Scientist: What does the starting design look like, and how does it sit? These are the two chains.

Target, type III pantothenate kinase: MILELDCGNSLIKWRVIEGAARSVAGGLAESDDALVEQLTSQQALPVRACRLVSVRSEQETSQLVARLEQLFPVSALVASSGKQLAGVRNGYLDYQRLGLDRWLALVAAHHLAKKACLVIDLGTAVTSDLVAADGVHLGGYICPGMTLMRSQLRTHTRRIRYDDAEARRALASLQPGQATAEAVERGCLLMLRGFVREQYAMACELLGPDCEIFLTGGDAELVRDELAGARIMPDLVFVGLALACPIE

Starting minibinder: SEEIARLREEISEYFSMLMEIRRMMLRLAAQSGGSGGSSAEAAELERVRERLRRKYYAAARRYFRALEQ

Here is the predicted structure of the unmutated complex.
């Protein structure tokens, strides 16, 4: 079995797979300590290999690797940046500056689609990347996601206060808000939906109308109805990780 | 390098032209009450869009070749 990790700035996503991609366990952790606690409960699984991708510092990543190698009898493979992978060419001027999670997701999308694709990750930050049919990465966009938009409004204003239940009720409609929770939640969602619609229009114009659309990240459900025919793939980064760090 | 900067500028110019075609197509659709205007005008704009897309890709491929050097 293989342990796979996607180490983001806010959350660590992990899974244990058997064979190519059959998940037998998985979870989300808010810290290294929470992760180790979750994985300790999984030590009965015959994990013999580990691969990970991390957008955190080299020191933070090395510390996590050391803890993982104490839990399981493995030598962890850590994904690194590249100018190309699996027929995809990195479009950044300095390829090392492209977020590694973005790189693996866009490579995975092109590998799965075998044609031009648009990849949108709706996480804490929202990212979008365009890949031509021949594997040329045209570049992409970064903007704040729902989590960042909410937290910044609460941080920089005194009057924006409401609980999670109010937030959920607010998103039942997009009518003009008549309460603070409605105004904030609907405004942020409209920004997210507007961005997604624009990315689709631009992908059609730059790549042609036959491009494949991939959605990933925790907030993908908030925009799925904006994009008919989009593929929601929560594990897209792990598909790319398998290409970057093959085992066997 | 000076070549990479020049290629990025060329790519940016084609992108701007593609966005202008998009605006023209939207105006044409609005004039026809959302039905897309006359088929002759819409067809011509689509042919122009396709030519510009090909030029955009050609410039992008030259850019990637320059990056690999």
């Amino acid at each position: 079995m293989i342990l796979e990790l996607d180490c983001g700035n806010s959350l660590i996503k992990w899974r244990v797979i058997e064979g190519a991609a059959r998940s037998v366990a998985g979870g989300l952790a808010e810290s290294d300590d929470a992760l180790v606690e979750q994985l300790t409960s999984q030590q009965a699984l015959p994990v013999r290999a580990c691969r990970l991708v991390s957008v955190r510092s080299e020191q933070e990543t090395s510390q996590l690797v050391a803890r993982l190698e104490q839990l399981f009898p493995v030598s962890a493979l850590v994904a690194s940046s590249g100018k190309q992978l699996a027929g995809v060419r990195n479009g950044y001027l300095d390829y090392q500056r492209l977020g590694l999670d973005r790189w693996l997701a866009l490579v995975a999308a092109h590998h799965l689609a075998k044609k031009a694709c648009l990849v949108i990750d709706l996480g804490t930050a929202v990212t979008s990347d365009l890949v031509a049919a021949d594997g040329v990465h045209l570049g992409g966009y970064i903007c704040p996601g729902m989590t960042l938009m909410r937290s910044q409004l609460r941080t920089h204003t005194r009057r924006i206060r409401y609980d999670d239940a109010e937030a959920r009720r607010a998103l039942a409609s997009l009518q003009p808000g008549q309460a603070t929770a409605e105004a904030v939640e609907r405004g942020c969602l409209l920004m997210l939906r507007g961005f997604v619609r624009e990315q689709y229009a631009m992908a059609c114009e730059l790549l042609g109308p036959d491009c494949e659309i991939f959605l990933t990240g925790g907030d993908a459900e908030l925009v799925r109805d904006e994009l008919a025919g989009a593929r929601i793939m929560p594990d897209l980064v792990f598909v790319g990780l398998a290409l970057a760090c093959p085992i066997e | 390098s000076e070549e990479i900067a020049r290629l990025r500028e060329e790519i940016s110019e084609y992108f701007s032209m593609l966005m202008e075609i998009r605006r023209m197509m939207l105006r044409l659709a609005a004039q026809s009450g959302g039905s897309g205007g006359s088929s002759a005008e819409a067809a011509e704009l689509e042919r122009v869009r396709e030519r510009l897309r090909r030029k955009y890709y050609a410039a992008a491929r030259r850019y990637f070749r320059a990056l690999e050097q």

Colleague: It has two helices joined by a loop rich in glycine and serine, and it finds no convincing resting place on the target. Every structure and outcome here is computed, with no experimental check.

Scientist: The first step puts serine in place of Ile4 and glycine in place of Arg8 in the binder. Predicted gain, loss or no change?

Colleague: Loss. Neither version docks reliably, so contacts cannot explain it, though both new residues form helices less readily. The starting design remains the template, the best so far, on which each step builds.

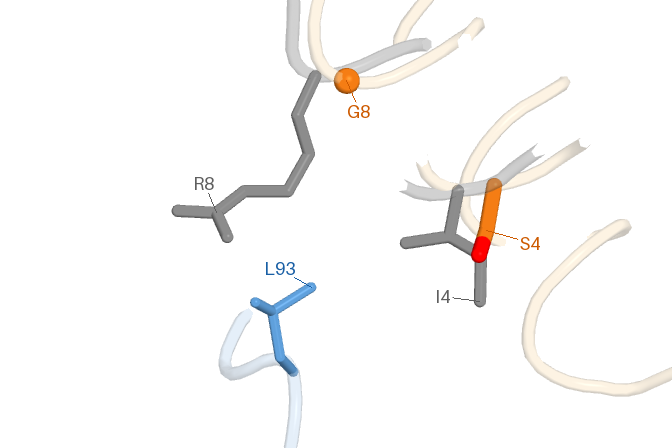
The binder's Ser4 and Gly8 substitutions near target Leu93, with old side chains gray, new ones orange and target residues blue. Here and below, any dashes link polar atoms that lie close in one sampled model; the text goes by what most predictions agree on, which may be fewer bonds.

Scientist: Suppose it has arginine in place of Phe15 and phenylalanine in place of Leu67. Would that be an upgrade?

Colleague: No, a predicted downgrade, so both are dropped. Again there is no dependable pose from which to read a cause.

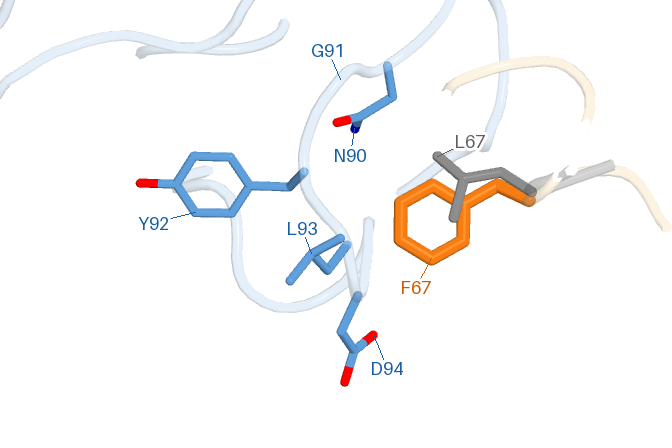
Phenylalanine in place of binder Leu67, beside target residues Asn90 to Asp94.

Scientist: What would you expect from histidine in place of Tyr57 and lysine in place of Leu67?

Colleague: Probably stronger binding, and this becomes the template. The binder now settles onto the target. On its second helix, His57 rests against target Leu138 and hydrogen-bonds to the backbone of target Leu206, while Lys67 bonds to the target's backbone at Asn90 and Tyr92. Lysine can donate hydrogen bonds to a loop's exposed carbonyls, which leucine's side chain cannot. Either substitution, or both, could be responsible.

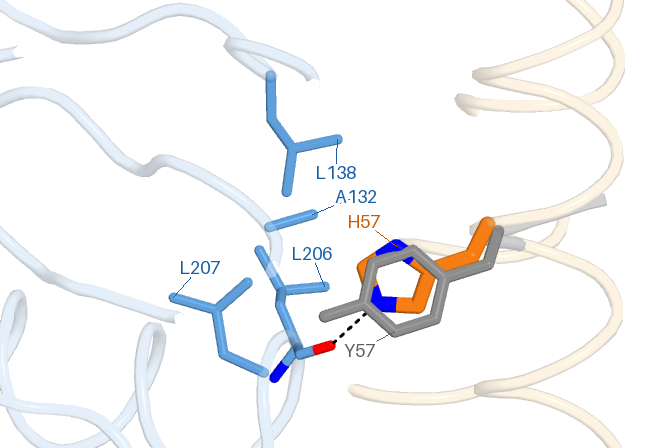
Histidine in place of binder Tyr57, with target Ala132, Leu138, Leu206 and Leu207.

Scientist: Give me a call on methionine in place of Phe15 with lysine in place of Arg22: keep, cut or indifferent?

Colleague: Cut; predicted binding worsens sharply. In the template, these first-helix residues hold a target helix: Phe15 lies against its Met202 and Leu206, and Arg22 forms a salt bridge with its Glu198 and leans on Glu205. The variant has no reliable pose. The substitutions look mild, but I suspect the flat ring or arginine's broad charged tip is hard to replace.

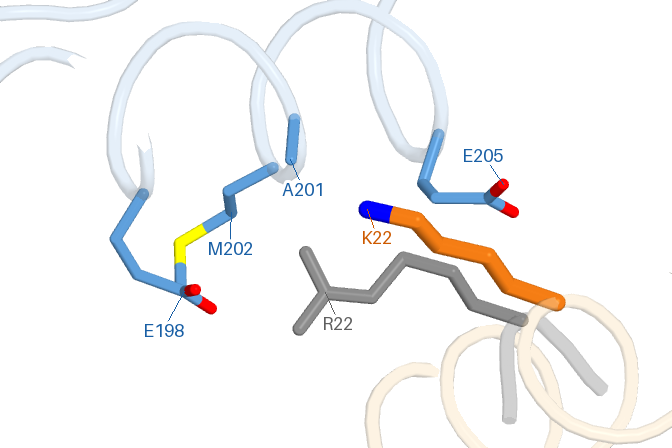
Lysine in place of binder Arg22, with target Glu198, Ala201, Met202 and Glu205.

Scientist: Summarise the consequence of isoleucine in place of Phe15 and tyrosine in place of Glu68.

Colleague: Reduced predicted binding, so the template stands. Ile15 reaches target Leu206 but loses Met202. Tyr68, unlike the unengaged glutamate, touches target Lys83 and Tyr95 and bonds to the backbone of Asn90 and Tyr92. Meanwhile the binder's Lys67 and Tyr63 lose their bonds to target Asn90 and Gly91. The new contacts may merely displace useful ones.

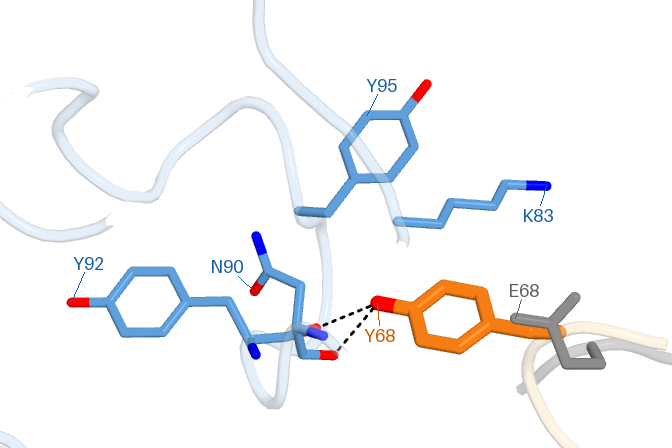
Tyrosine in place of binder Glu68, with target Lys83, Asn90, Tyr92 and Tyr95.

Scientist: Gain, loss or no change from valine in place of Phe64?

Colleague: A large predicted gain, and a new template. Phenylalanine lay against target Arg89; valine keeps that contact and adds Val136. The binder's Arg61 also meets target Asp134, and its Tyr63 shifts from target Leu93 to Gly91. With only this substitution involved, I infer that a compact hydrophobic side chain lets the helix seat better.

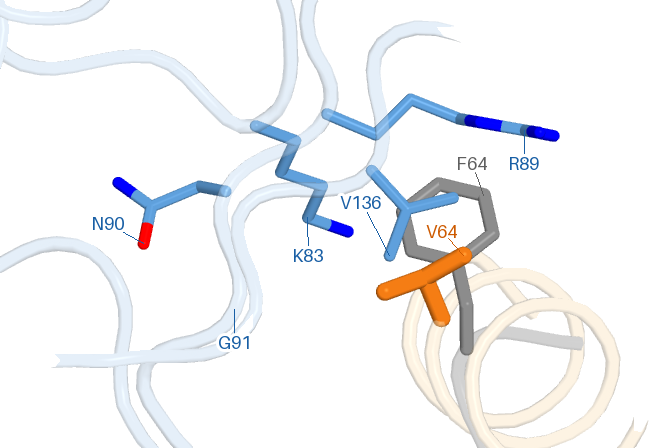
Valine in place of binder Phe64, with target Lys83, Arg89, Asn90, Gly91 and Val136.

Scientist: Suppose we have aspartate in place of both Arg65 and Glu68. Is that an upgrade?

Colleague: Yes, a predicted upgrade, and both join the template. The old residues only grazed target Arg89, with Arg65 bringing a like charge to it. Now both aspartates form salt bridges with Arg89, and Asp68 also rests on target Lys83. Farther along, the binder's Arg53 and His57 gain contact with target Leu207. Matching acids to this basic patch plausibly helps, though their shares cannot be separated.

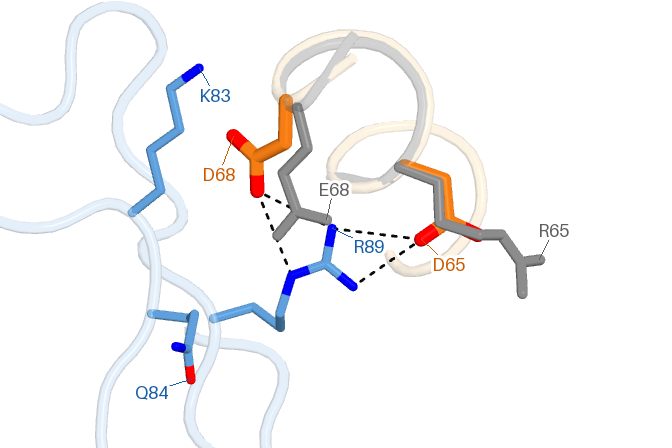
Aspartates in place of binder Arg65 and Glu68, with target Lys83, Gln84 and Arg89.

Scientist: What should glutamine in place of His57 do to binding strength?

Colleague: Probably nothing, so histidine stays. Glutamine preserves the hydrogen bond to the backbone of target Leu206 while giving up contact with Leu207. That suggests the bond matters more than the ring.

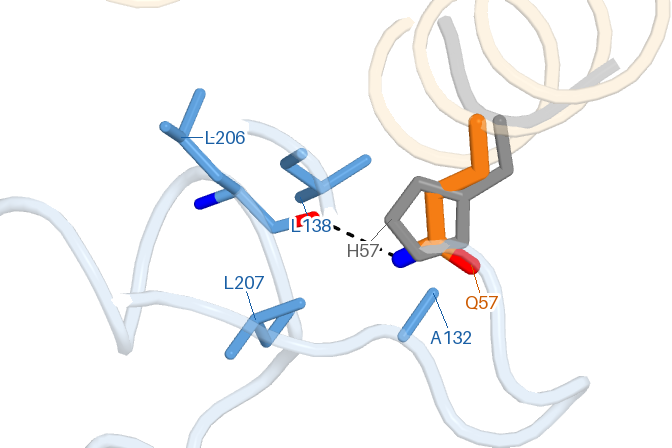
Glutamine in place of binder His57, with target Ala132, Leu138, Leu206 and Leu207.

Scientist: Your call on histidine in place of Ala60 and leucine in place of Tyr63?

Colleague: Indifferent; predicted binding is flat, and neither is adopted. His60 reaches target Leu138, which alanine only brushed, but the binder's Tyr56 loses its contact there. Leu63 lies against target Leu93, without tyrosine's hydrogen bonds to the backbone of Gly91 and Leu93. The gains and losses may cancel.

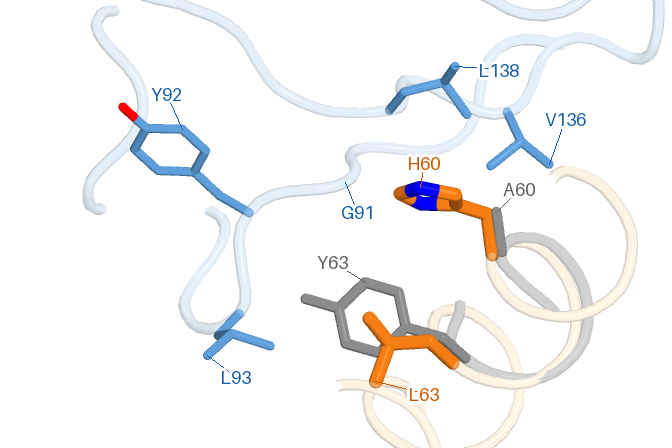
Histidine in place of binder Ala60 and leucine in place of Tyr63, with target Gly91, Tyr92, Leu93, Val136 and Leu138.

Scientist: Sum up the effect of glutamine in place of Ala29.

Colleague: Unaltered binding is predicted, and the template is unchanged. Neither residue makes lasting contact with the target from this spot on the first helix.

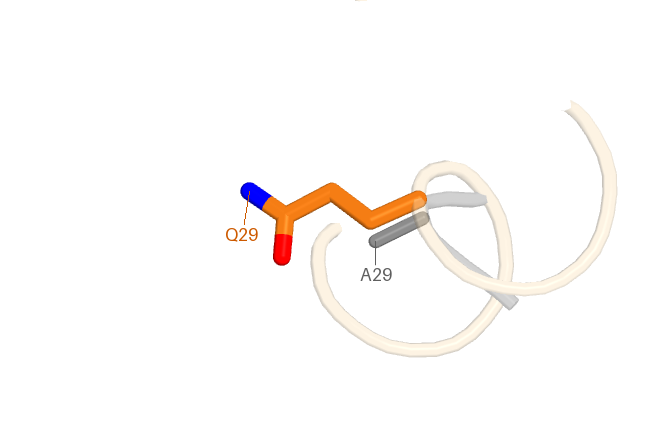
Glutamine in place of binder Ala29, with no target residue near enough to draw.

Scientist: Tryptophan in place of Val64: gain, loss or no change?

Colleague: A large predicted loss, so valine stays. Tryptophan still touches target Arg89 and adds a bond to the backbone of Asn90, but loses valine's contact with Val136 and its main-chain hydrogen bond to Arg89. The binder's Lys67 also comes away from target Gly91. Both aromatic residues fare much worse than valine here, which points to limited room.

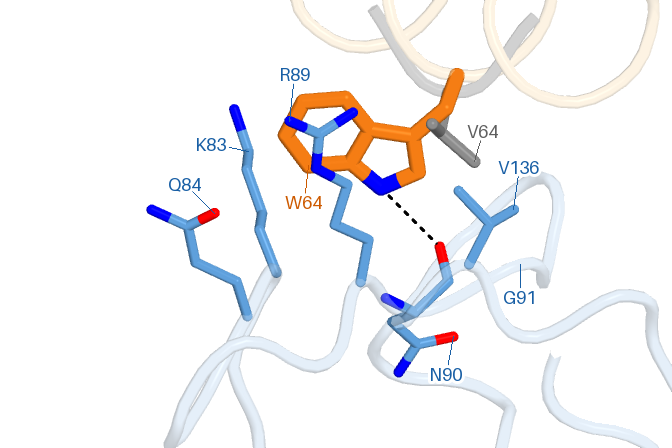
Tryptophan in place of binder Val64, with target Lys83, Gln84, Arg89, Asn90, Gly91 and Val136.

Scientist: Would aspartate in place of Glu50, with histidine in place of Ala60, be an upgrade?

Colleague: No, more of a wash in the predictions, and neither is kept. Position 50 has no stable target contact either way. His60 again meets target Leu138, but the binder's Arg49 loses its salt bridge to target Glu205, and its Arg53 leaves Leu207 and Gly208, perhaps offsetting any benefit.

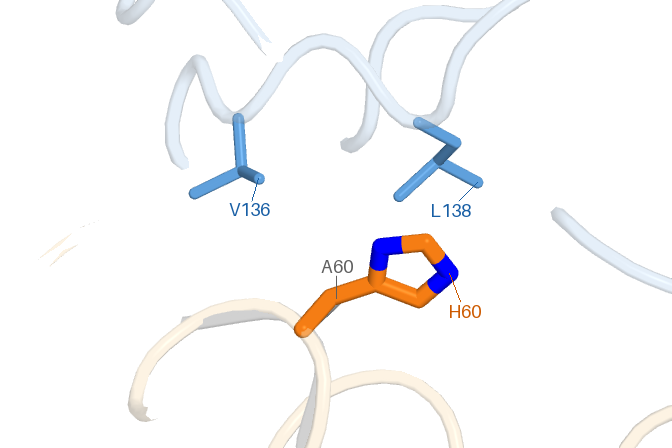
Histidine in place of binder Ala60, with target Val136 and Leu138.

Scientist: What do you expect of glutamate in place of Arg22 and methionine in place of Arg49?

Colleague: Probably much weaker binding, so both arginines stay. Binder Arg22 paired with target Glu198, and binder Arg49 with Glu205. Glu22 instead brings a negative charge close to Glu205, which the neutral Met49 hardly reaches. The likely cause is that an acidic stretch loses its positive partners and meets repulsion.

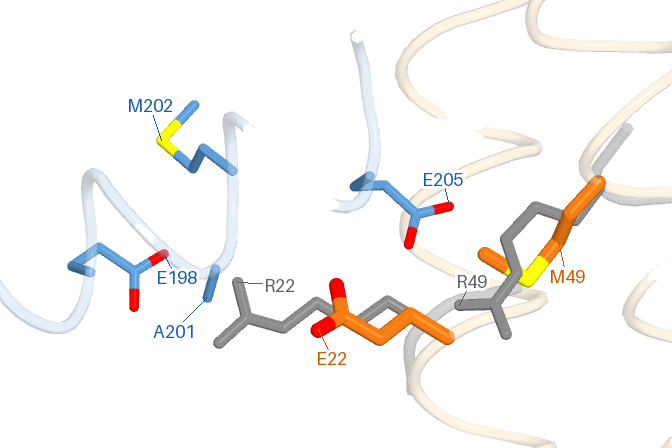
Glutamate in place of binder Arg22 and methionine in place of Arg49, with target Glu198, Ala201, Met202 and Glu205.

Scientist: Keep, cut or indifferent on alanine in place of Phe15 and serine in place of Lys67?

Colleague: Cut; predicted binding falls steeply. Ala15 loses target Met202 and scarcely reaches Leu206, though the binder's Leu18 and Met19 now touch that leucine. Ser67 only skims target Lys83, whereas lysine lay along Gly91, Tyr92 and Leu93 and bonded to the loop's backbone. Both replacements seem too short, but I cannot divide the blame.

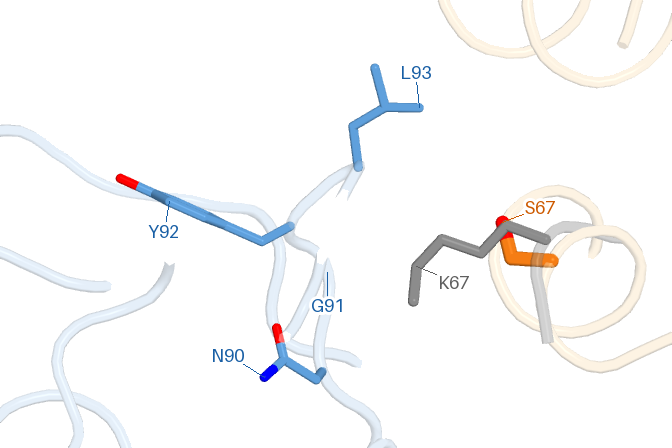
Serine in place of binder Lys67, with target Asn90, Gly91, Tyr92 and Leu93.

Scientist: Summarise what follows from aspartate in place of Tyr56 and glutamate in place of Asp68.

Colleague: Greatly reduced predicted binding, and both are discarded. Tyr56 covered target Leu138 and Leu206, and Asp68 engaged target Lys83 and Arg89; now no trustworthy pose remains. Earlier templates docked with Glu68, so I mainly suspect the charge placed against those leucines, although this step does not isolate it.

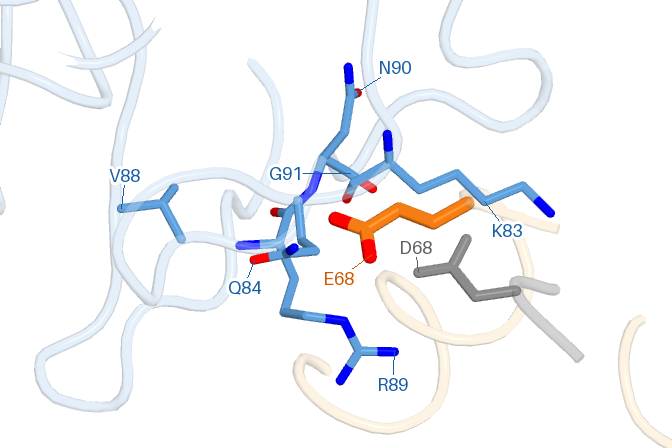
Glutamate in place of binder Asp68, with the variant laid onto the template's pose beside target Lys83, Gln84 and Val88 to Gly91.

Scientist: Gain, loss or no change with alanine in place of Glu44 and histidine in place of Ala60?

Colleague: No predicted change, and the template holds. Position 44 stays out of the interface. His60 picks up target Leu138 as the binder's Tyr56 lets go of it, which looks like a simple exchange.

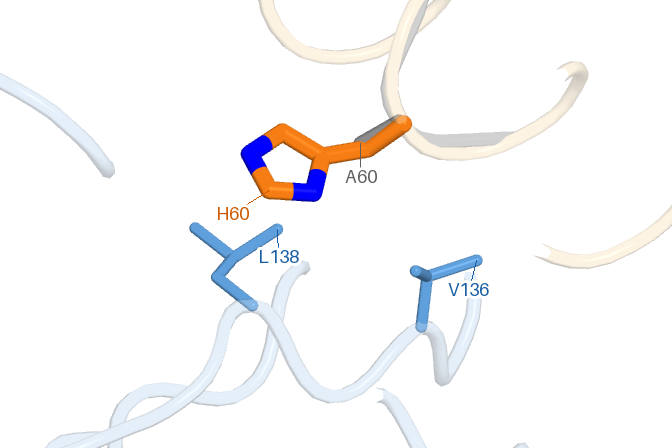
Histidine in place of binder Ala60, beside target Val136 and Leu138.

Scientist: Suppose lysine in place of Ser39 accompanies histidine in place of Ala60. An upgrade?

Colleague: No, a predicted wash, so neither goes forward. Position 39, in the binder's loop, has no persistent target contact, and His60 once more takes over target Leu138 from binder Tyr56. With any of its partners, that histidine brings no net benefit.

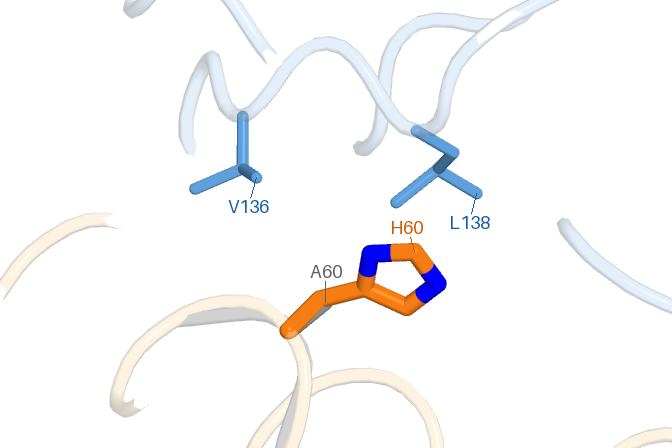
Target Val136 and Leu138 next to histidine in place of binder Ala60.

Scientist: What would isoleucine in place of Arg22 and phenylalanine in place of Tyr63 do?

Colleague: Probably weaken binding a great deal, so both are rejected. Ile22 still touches target Glu205 but cannot form the salt bridge to Glu198. Phe63 rests on target Leu93 and loses tyrosine's bonds to the loop backbone. Leu63 lost those too without a net penalty, albeit alongside His60, so losing Arg22 seems the likelier cause.

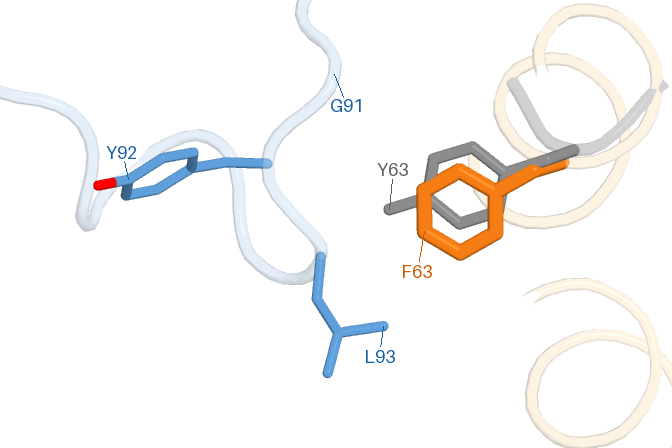
Phenylalanine in place of binder Tyr63, with target Gly91, Tyr92 and Leu93.

Scientist: Which design comes out best overall?

Colleague: The template carrying His57, Val64, Asp65, Lys67 and Asp68. It has a confident modelled interface and is predicted to bind far better than the start.

Its sequence: SEEIARLREEISEYFSMLMEIRRMMLRLAAQSGGSGGSSAEAAELERVRERLRRKYHAAARRYVDAKDQ

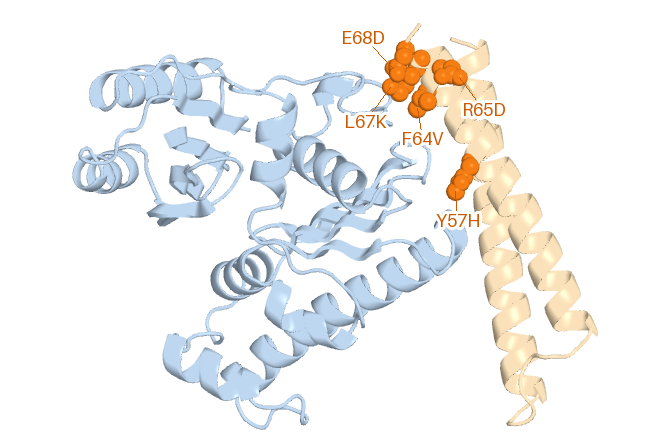
The whole final complex, with the target pale blue, the binder pale orange and side chains that differ from the start as orange spheres.

Scientist: So what does this target want from a binder?

Colleague: The predictions favor matched charges on either side of a hydrophobic middle. The binder's Arg22 and Arg49 pair with target Glu198 and Glu205, its Asp65 and Asp68 with Arg89, and its Arg61 with Asp134. Binder Phe15 and Tyr56 supply rings to cover target Met202, Leu206 and Leu138. Position 64 does best with a compact hydrophobic residue against target Arg89 and Val136.

They also favor side chains that hydrogen-bond to exposed target backbone: Arg53 and histidine or glutamine at 57 for the helix end around Leu206, and Lys67 for the loop around Asn90. Tyr63 bonds to that loop too, but appears more replaceable.

The clearest thing to avoid is aromatic bulk at 64. From paired substitutions, the predictions also argue against replacing Phe15 or Arg22, shortening Lys67, or putting an acid at 22 or 56. Histidine at 60 and the changes tried away from the interface offer no predicted gain.